# Design review: a minibinder for a Pseudomonadota solute-binding protein

The binder covered a mostly helical surface on its target, a Pseudomonadota protein containing a solute-binding protein family 3/N-terminal domain. Exposed proline, isoleucine and leucine side chains formed a nonpolar patch there, bordered by serines and charged residues. All structures and binding effects described here were predicted by computation, and none was measured.

Target sequence: MVMGLRSSFAAATFIAAALGSFLTPVHAATTKDKILAEKKLTVGIHNGKPWAYRLPNGSVEGFNVDIVRAVFQPLGVKDIDFVVGDFGSLIPGLISNRFDIVDSSVVITQERCKLVGFSNPELTSIDALLVKKGNPQHITSYRDVIKNSALKIGGSRGSQQAINVSLAGVPPDQIQLFQNTESTVSALLAGRVDGVTFTSGTVNALLATPQLAASVERAKPFTGRTDSSGKPVVSFEAAVFRLQDNDLRELFNKRLAELKADGTIAKILVRYGFAPEEKAPDGLTASAICTSKN

Starting binder sequence: SSSREMLEELLEEIKSRGGITNSEFKKILESAYERVMEKGDDSSVEILEILMEVFKLKIEDGDSNPIEKIIEFIERILE

A model of the two together, with the target as the first chain:
Amino acid sequence: MVMGLRSSFAAATFIAAALGSFLTPVHAATTKDKILAEKKLTVGIHNGKPWAYRLPNGSVEGFNVDIVRAVFQPLGVKDIDFVVGDFGSLIPGLISNRFDIVDSSVVITQERCKLVGFSNPELTSIDALLVKKGNPQHITSYRDVIKNSALKIGGSRGSQQAINVSLAGVPPDQIQLFQNTESTVSALLAGRVDGVTFTSGTVNALLATPQLAASVERAKPFTGRTDSSGKPVVSFEAAVFRLQDNDLRELFNKRLAELKADGTIAKILVRYGFAPEEKAPDGLTASAICTSKN
Amino acid sequence: SSSREMLEELLEEIKSRGGITNSEFKKILESAYERVMEKGDDSSVEILEILMEVFKLKIEDGDSNPIEKIIEFIERILE
């Protein structure tokens, strides 16, 4: 019965192929695996100084851009494509696989931690207030705004800074939201609001423009949202990863720790005009921020 | 949490319907968004805004199974 032996041998061959399926001998390539193999990375950015911005000549620079390059170029990833989108489109675009990562001044929040993974912090972010030159309403905190119902504060829709105005107790009728940084600043210049809130980094970059610096200033002193002990609430900014891309996020975190320890992050801070106190606290993790009781 | 409960209810609604169209799915998301806006549930508002934009982007990209991709994403959040 030669056919029985061929049938048994062919059945053993088919069973071996089926057993190979059950043994799962090959893992699917991860986003990290593809980046390292192809030596190519795509990064979502919102095109804003000093964070990540495209120059008129087409080149890209900024605080976040320099960090991404310092993380990945020594790993042989030299083809880094920075893809511009609206700030509010960056996390959805990441989830939709339009980018491998986002690194563009994204604040770590507990709500966002449900949807995406964050690197450990790259920067401590504080809120600032831009006012007309001379601070004619004498705004030094949101308590001043609450006490005077005629005052209005502007912010960019979807920004943590605008959310912090509300969380500081400013009533909704004293808050006006605008589409983007440019329209928010224009509202201040037009007198539609008495102050506008951004990060200190954005405010400092806006004031580097002589035309704006002639008309507006950073409110000083200024205390934004405070915690229960009366201390200013600070935020932490990080790179953003898909929930399933933990291996890539861990690689990024390892490289980021090395760059913090060797002084590269400190040099990048200085290059983009950040103060030493804007450094991310040593040892602070995204996990601690995402799970904190606040 | 309220956002976890919202996502669980959303999944149940989607799975209870066989063969829903992209237009029907969009209406389900918009209805959920209106409900969380009325409740003042800020965490769920941000999540739903992100889900609605993800769905829009997958439609624009010509994804063959955009609804299934949103379901898979929600299931990953709930793990």
């Amino acid at each position: 019965m030669v056919m029985g032996l061929r049938s048994s041998f062919a059945a053993a061959t088919f069973i071996a192929a089926a057993l190979g399926s059950f043994l799962t001998p090959v893992h699917a390539a991860t986003t990290k695996d593809k980046i390292l193999a192809e030596k190519k990375l795509t990064v979502g950015i919102h095109n804003g100084k000093p964070w990540a911005y495209r120059l008129p000549n087409g080149s890209v620079e900024g605080f976040n851009v320099d960090i991404v390059r310092a993380v990945f170029q020594p790993l042989g990833v030299k083809d880094i494509d920075f893809v511009v989108g609206d700030f509010g489109s960056l996390i959805p675009g990441l989830i939709s696989n339009r980018f491998d990562i986002v690194d563009s001044s994204v604040v770590i929040t507990q709500e966002r931690c449900k949807l995406v993974g964050f690197s450990n912090p790259e920067l401590t972010s504080i809120d600032a207030l831009l006012v007309k030159k001379g601070n004619p309403q004498h705004i030094t905190s949101y308590r001043d705004v609450i006490k005077n119902s005629a005052l209005k504060i502007g912010g960019s829709r979807g920004s943590q800074q605008a959310i912090n105005v509300s969380l500081a107790g400013v009533p909704p009728d004293q808050i006006q939201l605008f589409q983007n940084t440019e329209s928010t600043v224009s509202a201040l210049l037009a007198g539609r609001v008495d102050g506008v809130t951004f990060t200190s980094g954005t405010v400092n970059a806006l004031l580097a423009t002589p035309q704006l610096a002639a008309s507006v200033e950073r409110a000083k002193p200024f205390t934004g949202r405070t915690d229960s002990s009366g201390k200013p609430v600070v935020s932490f900014e990080a790179a953003v990863f898909r929930l399933q891309d933990n291996d890539l996020r861990e690689l990024f975190n390892k490289r980021l720790a090395e760059l913090k320890a060797d002084g590269t992050i400190a040099k990048i801070l200085v290059r983009y005009g950040f103060a030493p106190e804007e450094k991310a606290p040593d040892g602070l993790t995204a996990s601690a921020i995402c799970t904190s009781k606040n | 949490s309220s956002s976890r409960e919202m996502l669980e209810e959303l999944l149940e609604e989607i799975k209870s319907r066989g063969g829903i169209t992209n237009s029907e799915f969009k209406k389900i998301l918009e209805s959920a968004y209106e409900r969380v806006m009325e409740k003042g549930d800020d965490s769920s508002v941000e999540i739903l805004e992100i889900l609605m934009e993800v769905f829009k982007l997958k439609i624009e990209d010509g994804d063959s199974n955009p609804i299934e991709k949103i379901i898979e994403f929600i299931e990953r959040i709930l793990e």

The 79-residue minibinder laid helix 3 across this patch, with further contacts from helix 4 and the start of helix 1. Each variant carried one substitution and was compared with the reference, the most favorable design up to that point.

## Helix 3 beside the target's Leu115 and Arg112

Binder Ile47, which rested against the target's Leu115, was changed to Leu. Predicted binding was weaker, and Ile47 stayed. The leucine still reached Leu115, so the contacts did not explain the loss. The two side chains are equal in size but branch at different carbons, and isoleucine may simply have fitted more closely.

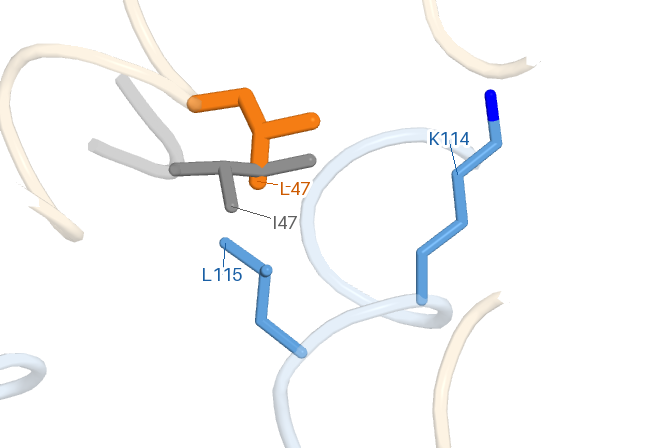
Ile47 to Leu near target Lys114 and Leu115, with the old side chain in gray, the new one in orange and target residues in blue. These views use one predicted model apiece and draw its polar contacts as dashes; some don't hold up in repeat predictions, and the text doesn't count them.

The substitution Glu46 to His replaced a binder residue that formed a salt bridge with the target's Arg112. It weakened predicted binding and was dropped. The histidine only grazed Leu115, and binder Ile50 lost contact with target Ile91, although binder Lys58 gained contact with target Ser96. A mostly neutral histidine cannot supply the negative charge that complements an arginine, which probably accounted for the loss.

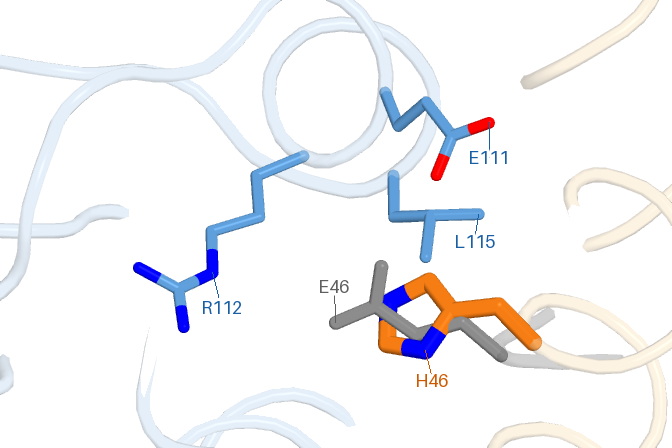
Glu46 to His, shown with target Glu111, Arg112 and Leu115.

## Helix 3 along the target's Pro92 helix

Further along helix 3, Leu57 lay against the target's Pro92, Ser96 and Arg98 and was changed to Phe. Predicted binding was stronger, and this variant became the reference. The ring kept those partners and extended to Ser89 and Gly93, while binder Glu53 gained a hydrogen bond to Ser89. Glycine leaves a shallow opening on a helix surface, and a flat ring of this size probably covered it better than leucine had.

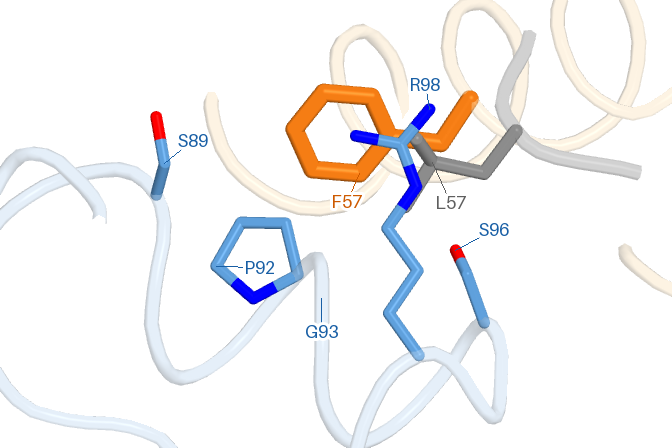
Leu57 to Phe, shown with target Ser89, Pro92, Gly93, Ser96 and Arg98.

Binder Ile50 sat in the middle of the nonpolar patch, touching the target's Ile91, Pro92 and Leu115. Changing Ile50 to Met made predicted binding much weaker, so isoleucine was retained. Methionine kept these contacts and added Ile95, but binder Asp42 lost its contact with target Leu167. Reaching more of the target was evidently not enough. The longer, more flexible chain may have disturbed the seating of a helix that compact isoleucine held in place.

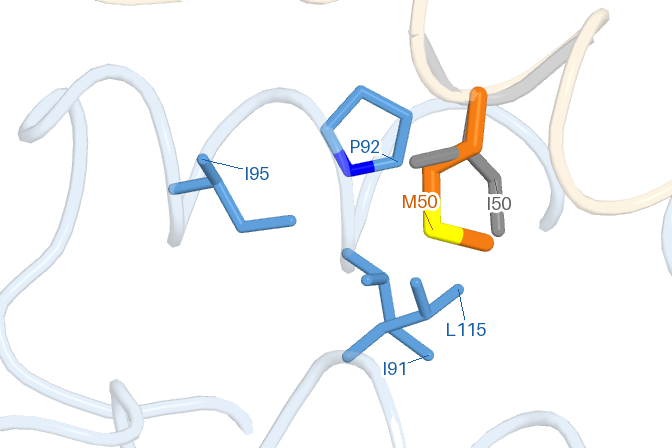
Ile50 to Met, shown with target Ile91, Pro92, Ile95 and Leu115.

Lys58 to Met altered a binder residue that only brushed the target's Ile95 and Ser96. This variant had stronger predicted binding and became the reference, now carrying Phe57 and Met58. The methionine settled against Ser96, which Phe57 ceased to touch. An uncharged chain of similar length probably suited this edge better, since it could lie on the surface without the cost of drawing a charge away from water.

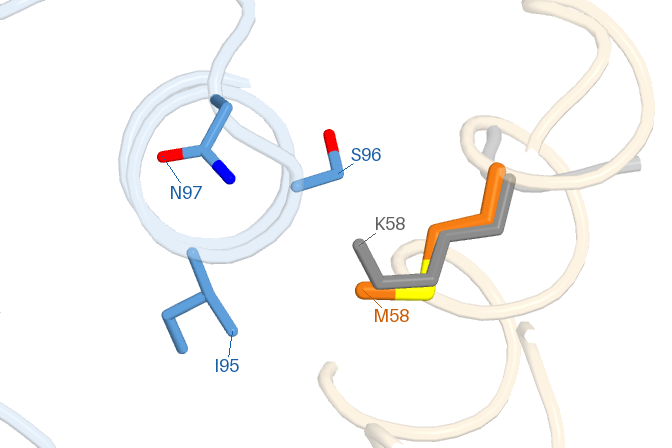
Lys58 to Met, shown with target Ile95, Ser96 and Asn97.

At the end of helix 3, Asp61 formed a salt bridge with the target's Arg98 and was changed to Tyr. The result was weaker predicted binding, and the aspartate was kept. Tyrosine found no lasting partner on the target, and binder Glu60 also lost its salt bridge to Arg98. The two acids seemed to hold the arginine together, so replacing one with a bulky neutral ring may have undone the whole arrangement.

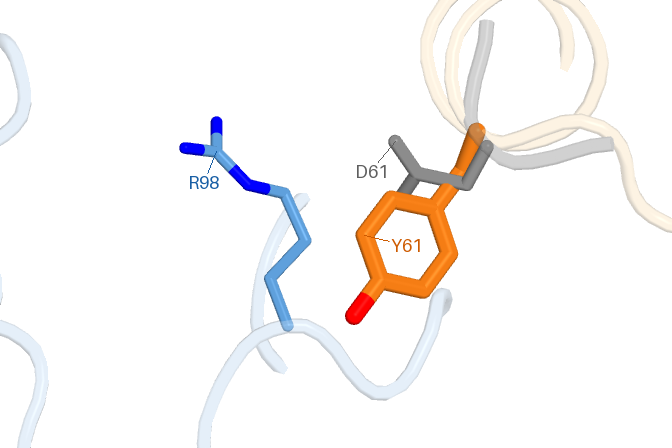
Asp61 to Tyr, shown with target Arg98.

## Around the target's Lys114 and Ile95

In helix 1, binder Ser3 made a hydrogen bond to the target's Lys114. With Ser3 changed to Asn, predicted binding was essentially unchanged, and the reference stood. Asparagine made a hydrogen bond to the same lysine, suggesting that either small polar side chain could serve at this rim.

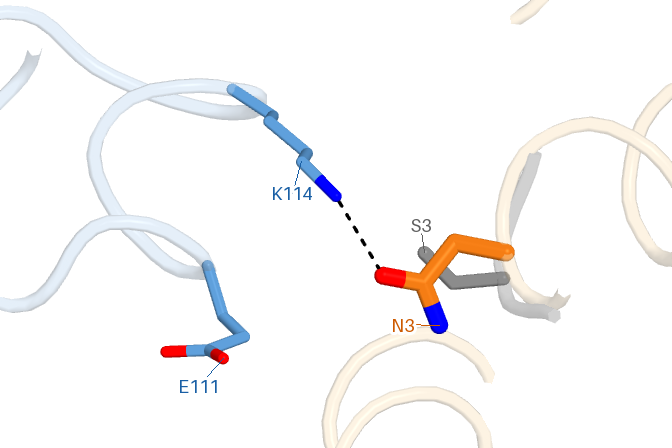
Ser3 to Asn, shown with target Glu111 and Lys114.

Val54 to Ala shortened a helix 3 side chain that touched the target's Pro92 and Ile95. Predicted binding stayed about level, and the substitution was not adopted. Alanine still reached both residues. Elsewhere, binder Arg76 gained contact with target Gln244, while binder Glu46, Ile50 and Ile77 lost contact with target Ile163, Leu115 and Lys114, respectively. Helix 3 apparently passed close enough here for a methyl group to suffice, perhaps with a small shift of the binder.

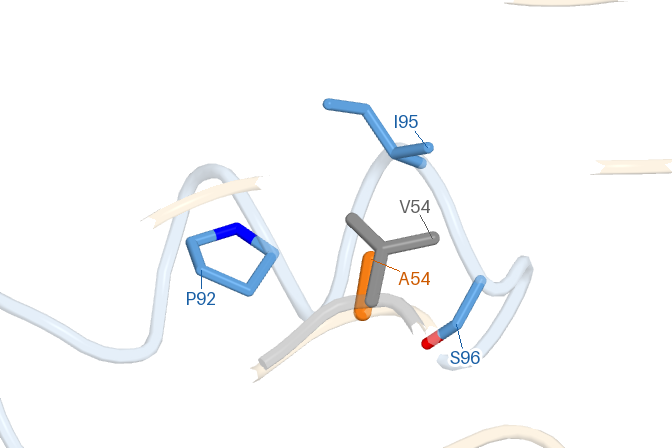
Val54 to Ala, shown with target Pro92, Ile95 and Ser96.

In helix 4, Ile77 leaned on the target's Lys114 and Leu115 and was changed to Ala. Predicted binding hardly moved, leaving the reference in place. The alanine only skimmed Lys114, Leu115 and Leu243, but binder Ser1 gained a hydrogen bond to Lys114 and binder Arg76 reached Gln244. The bulk of isoleucine therefore seemed dispensable when the replacement was nonpolar, though the new contacts may have offset a loss.

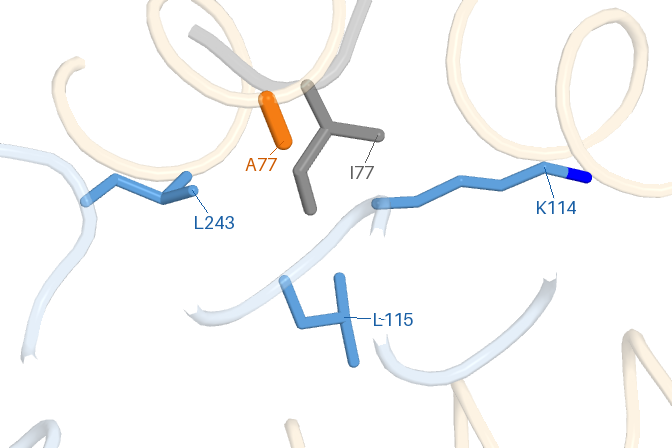
Ile77 to Ala, shown with target Lys114, Leu115 and Leu243.

Glu8 to Lys reversed the charge of a helix 1 residue that had no persistent contact with the target. It made no appreciable difference to predicted binding and was not carried forward. The lysine also stayed clear of the target, probably too far away for its charge to matter.

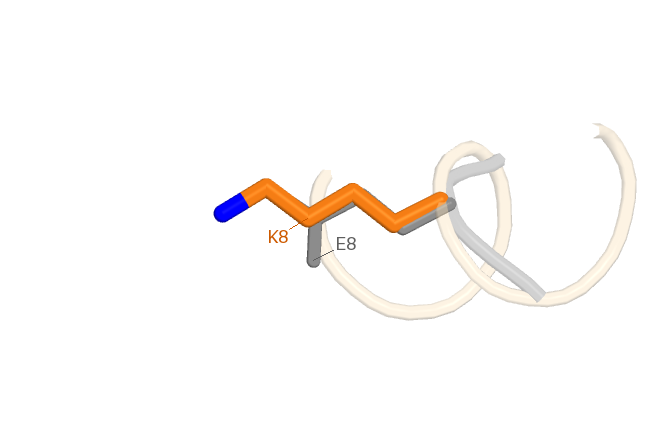
Glu8 to Lys, with no target residue near enough to be drawn.

## The surface around the target's Gly93

Binder Phe57, which in the reference covered the target's Ser89, Pro92, Gly93 and Arg98, was changed to Trp. Predicted binding became much weaker, and Phe57 remained. Tryptophan touched Pro92, Gly93, Ser96 and Arg98 but no longer Ser89. Binder Met58 lost Ser96 and binder Glu60 lost its salt bridge to Arg98, while binder Glu46 gained a packing contact with target Arg112. Taken together, the residues tried here suggested a size limit: phenylalanine filled the site better than leucine, whereas the larger indole crowded its neighbors.

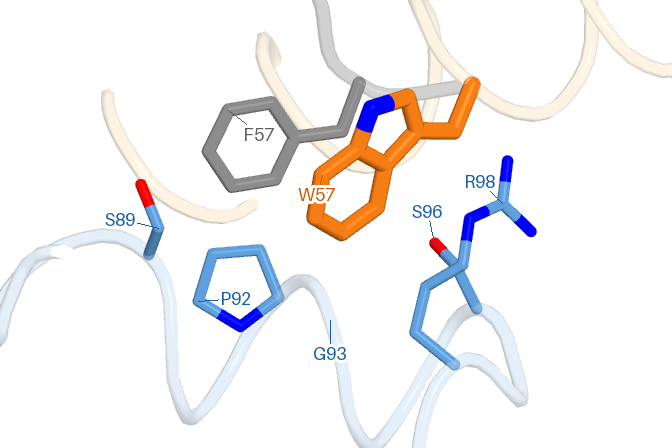
Phe57 to Trp, shown with target Ser89, Pro92, Gly93, Ser96 and Arg98.

## The rim near the target's Lys114 and Ser89

The binder's N-terminal Ser1, in only glancing contact with the target's Lys114, was changed to Asp. Predicted binding was about the same, so the reference was kept. The aspartate did form a salt bridge with Lys114. An exposed ion pair at a mobile chain end often contributes little, because water solvates both partners well, and that may have been the case here.

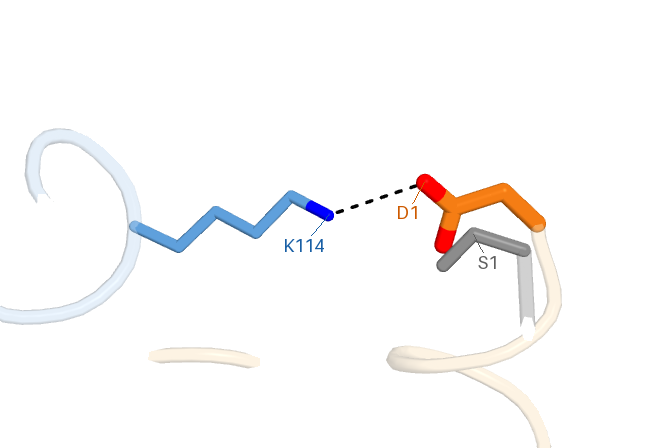
Ser1 to Asp, shown with target Lys114.

Glu53 to Arg reversed the charge of a helix 3 residue that hydrogen-bonded to the target's Ser89 and lay against Pro92. Predicted binding showed no clear change, and Glu53 stayed. Arginine preserved both interactions, lay along Ser89 and added a hydrogen bond to the backbone of target Gly88. It also came close to the target's positively charged Arg157, and that repulsion may have cancelled the gains.

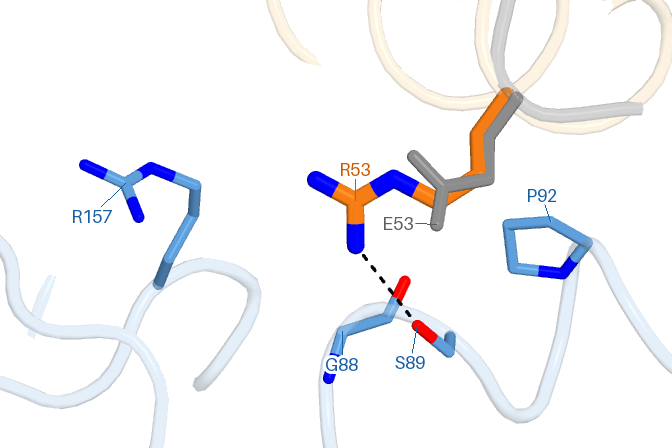
Glu53 to Arg, shown with target Gly88, Ser89, Pro92 and Arg157.

Binder Ile77, still resting on the target's Lys114 and Leu115, was changed to Asn. This variant gave weaker predicted binding and was set aside. Asparagine touched only Lys114, and binder Arg76 lost contact with target Leu243. Since alanine had been tolerated, reduced size was an unlikely cause. More plausibly, a polar amide was poorly suited to the nonpolar surroundings of Leu115.

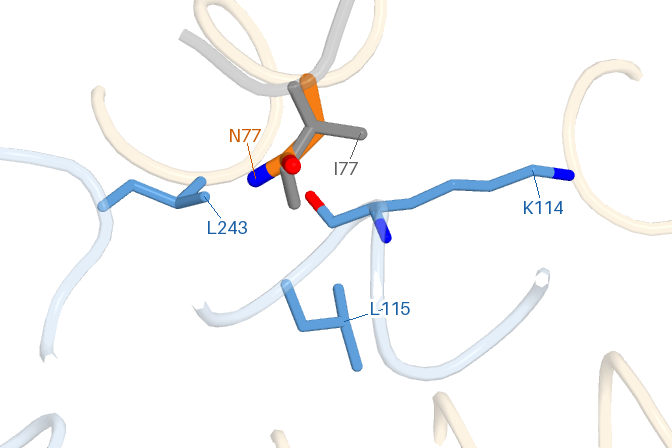
Ile77 to Asn, shown with target Lys114, Leu115 and Leu243.

## The resulting design

The best design carried two substitutions, Leu57 to Phe and Lys58 to Met. Its predicted binding was much stronger than that of the starting binder, and its interface was modelled with confidence.

Final binder sequence: SSSREMLEELLEEIKSRGGITNSEFKKILESAYERVMEKGDDSSVEILEILMEVFKFMIEDGDSNPIEKIIEFIERILE

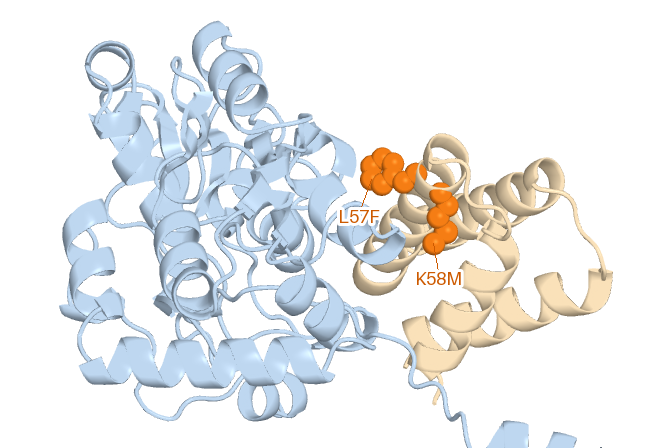
The whole final complex, with the target in pale blue, the binder in pale orange and the side chains that differ from the start as orange spheres.

## What this target wants from a binder

The predictions favored a closely fitted nonpolar face on helix 3. Isoleucine was preferred at binder positions 47 and 50, over the target's Leu115, Ile91 and Pro92. Position 57 did best with phenylalanine over Pro92 and Gly93, and position 58 with methionine beside Ser96. Positions 54 and 77 accepted either alanine or their larger nonpolar residues. Binder Phe73 also covered target Ile95 and Leu115, but was never varied.

On either side of this face, the predictions favored acids opposite the target's arginines: Glu46 for Arg112, and Asp61, alongside the untested Glu60, for Arg98. Binder positions 1, 3, 8 and 53 tolerated the polar alternatives tried, and extra hydrogen bonds or salt bridges on the rim brought no clear predicted gain.

The changes to avoid, by these predictions, were above all methionine at 50 and tryptophan at 57, followed by leucine at 47, a polar amide at 77 and neutral rings in place of the acids at 46 and 61.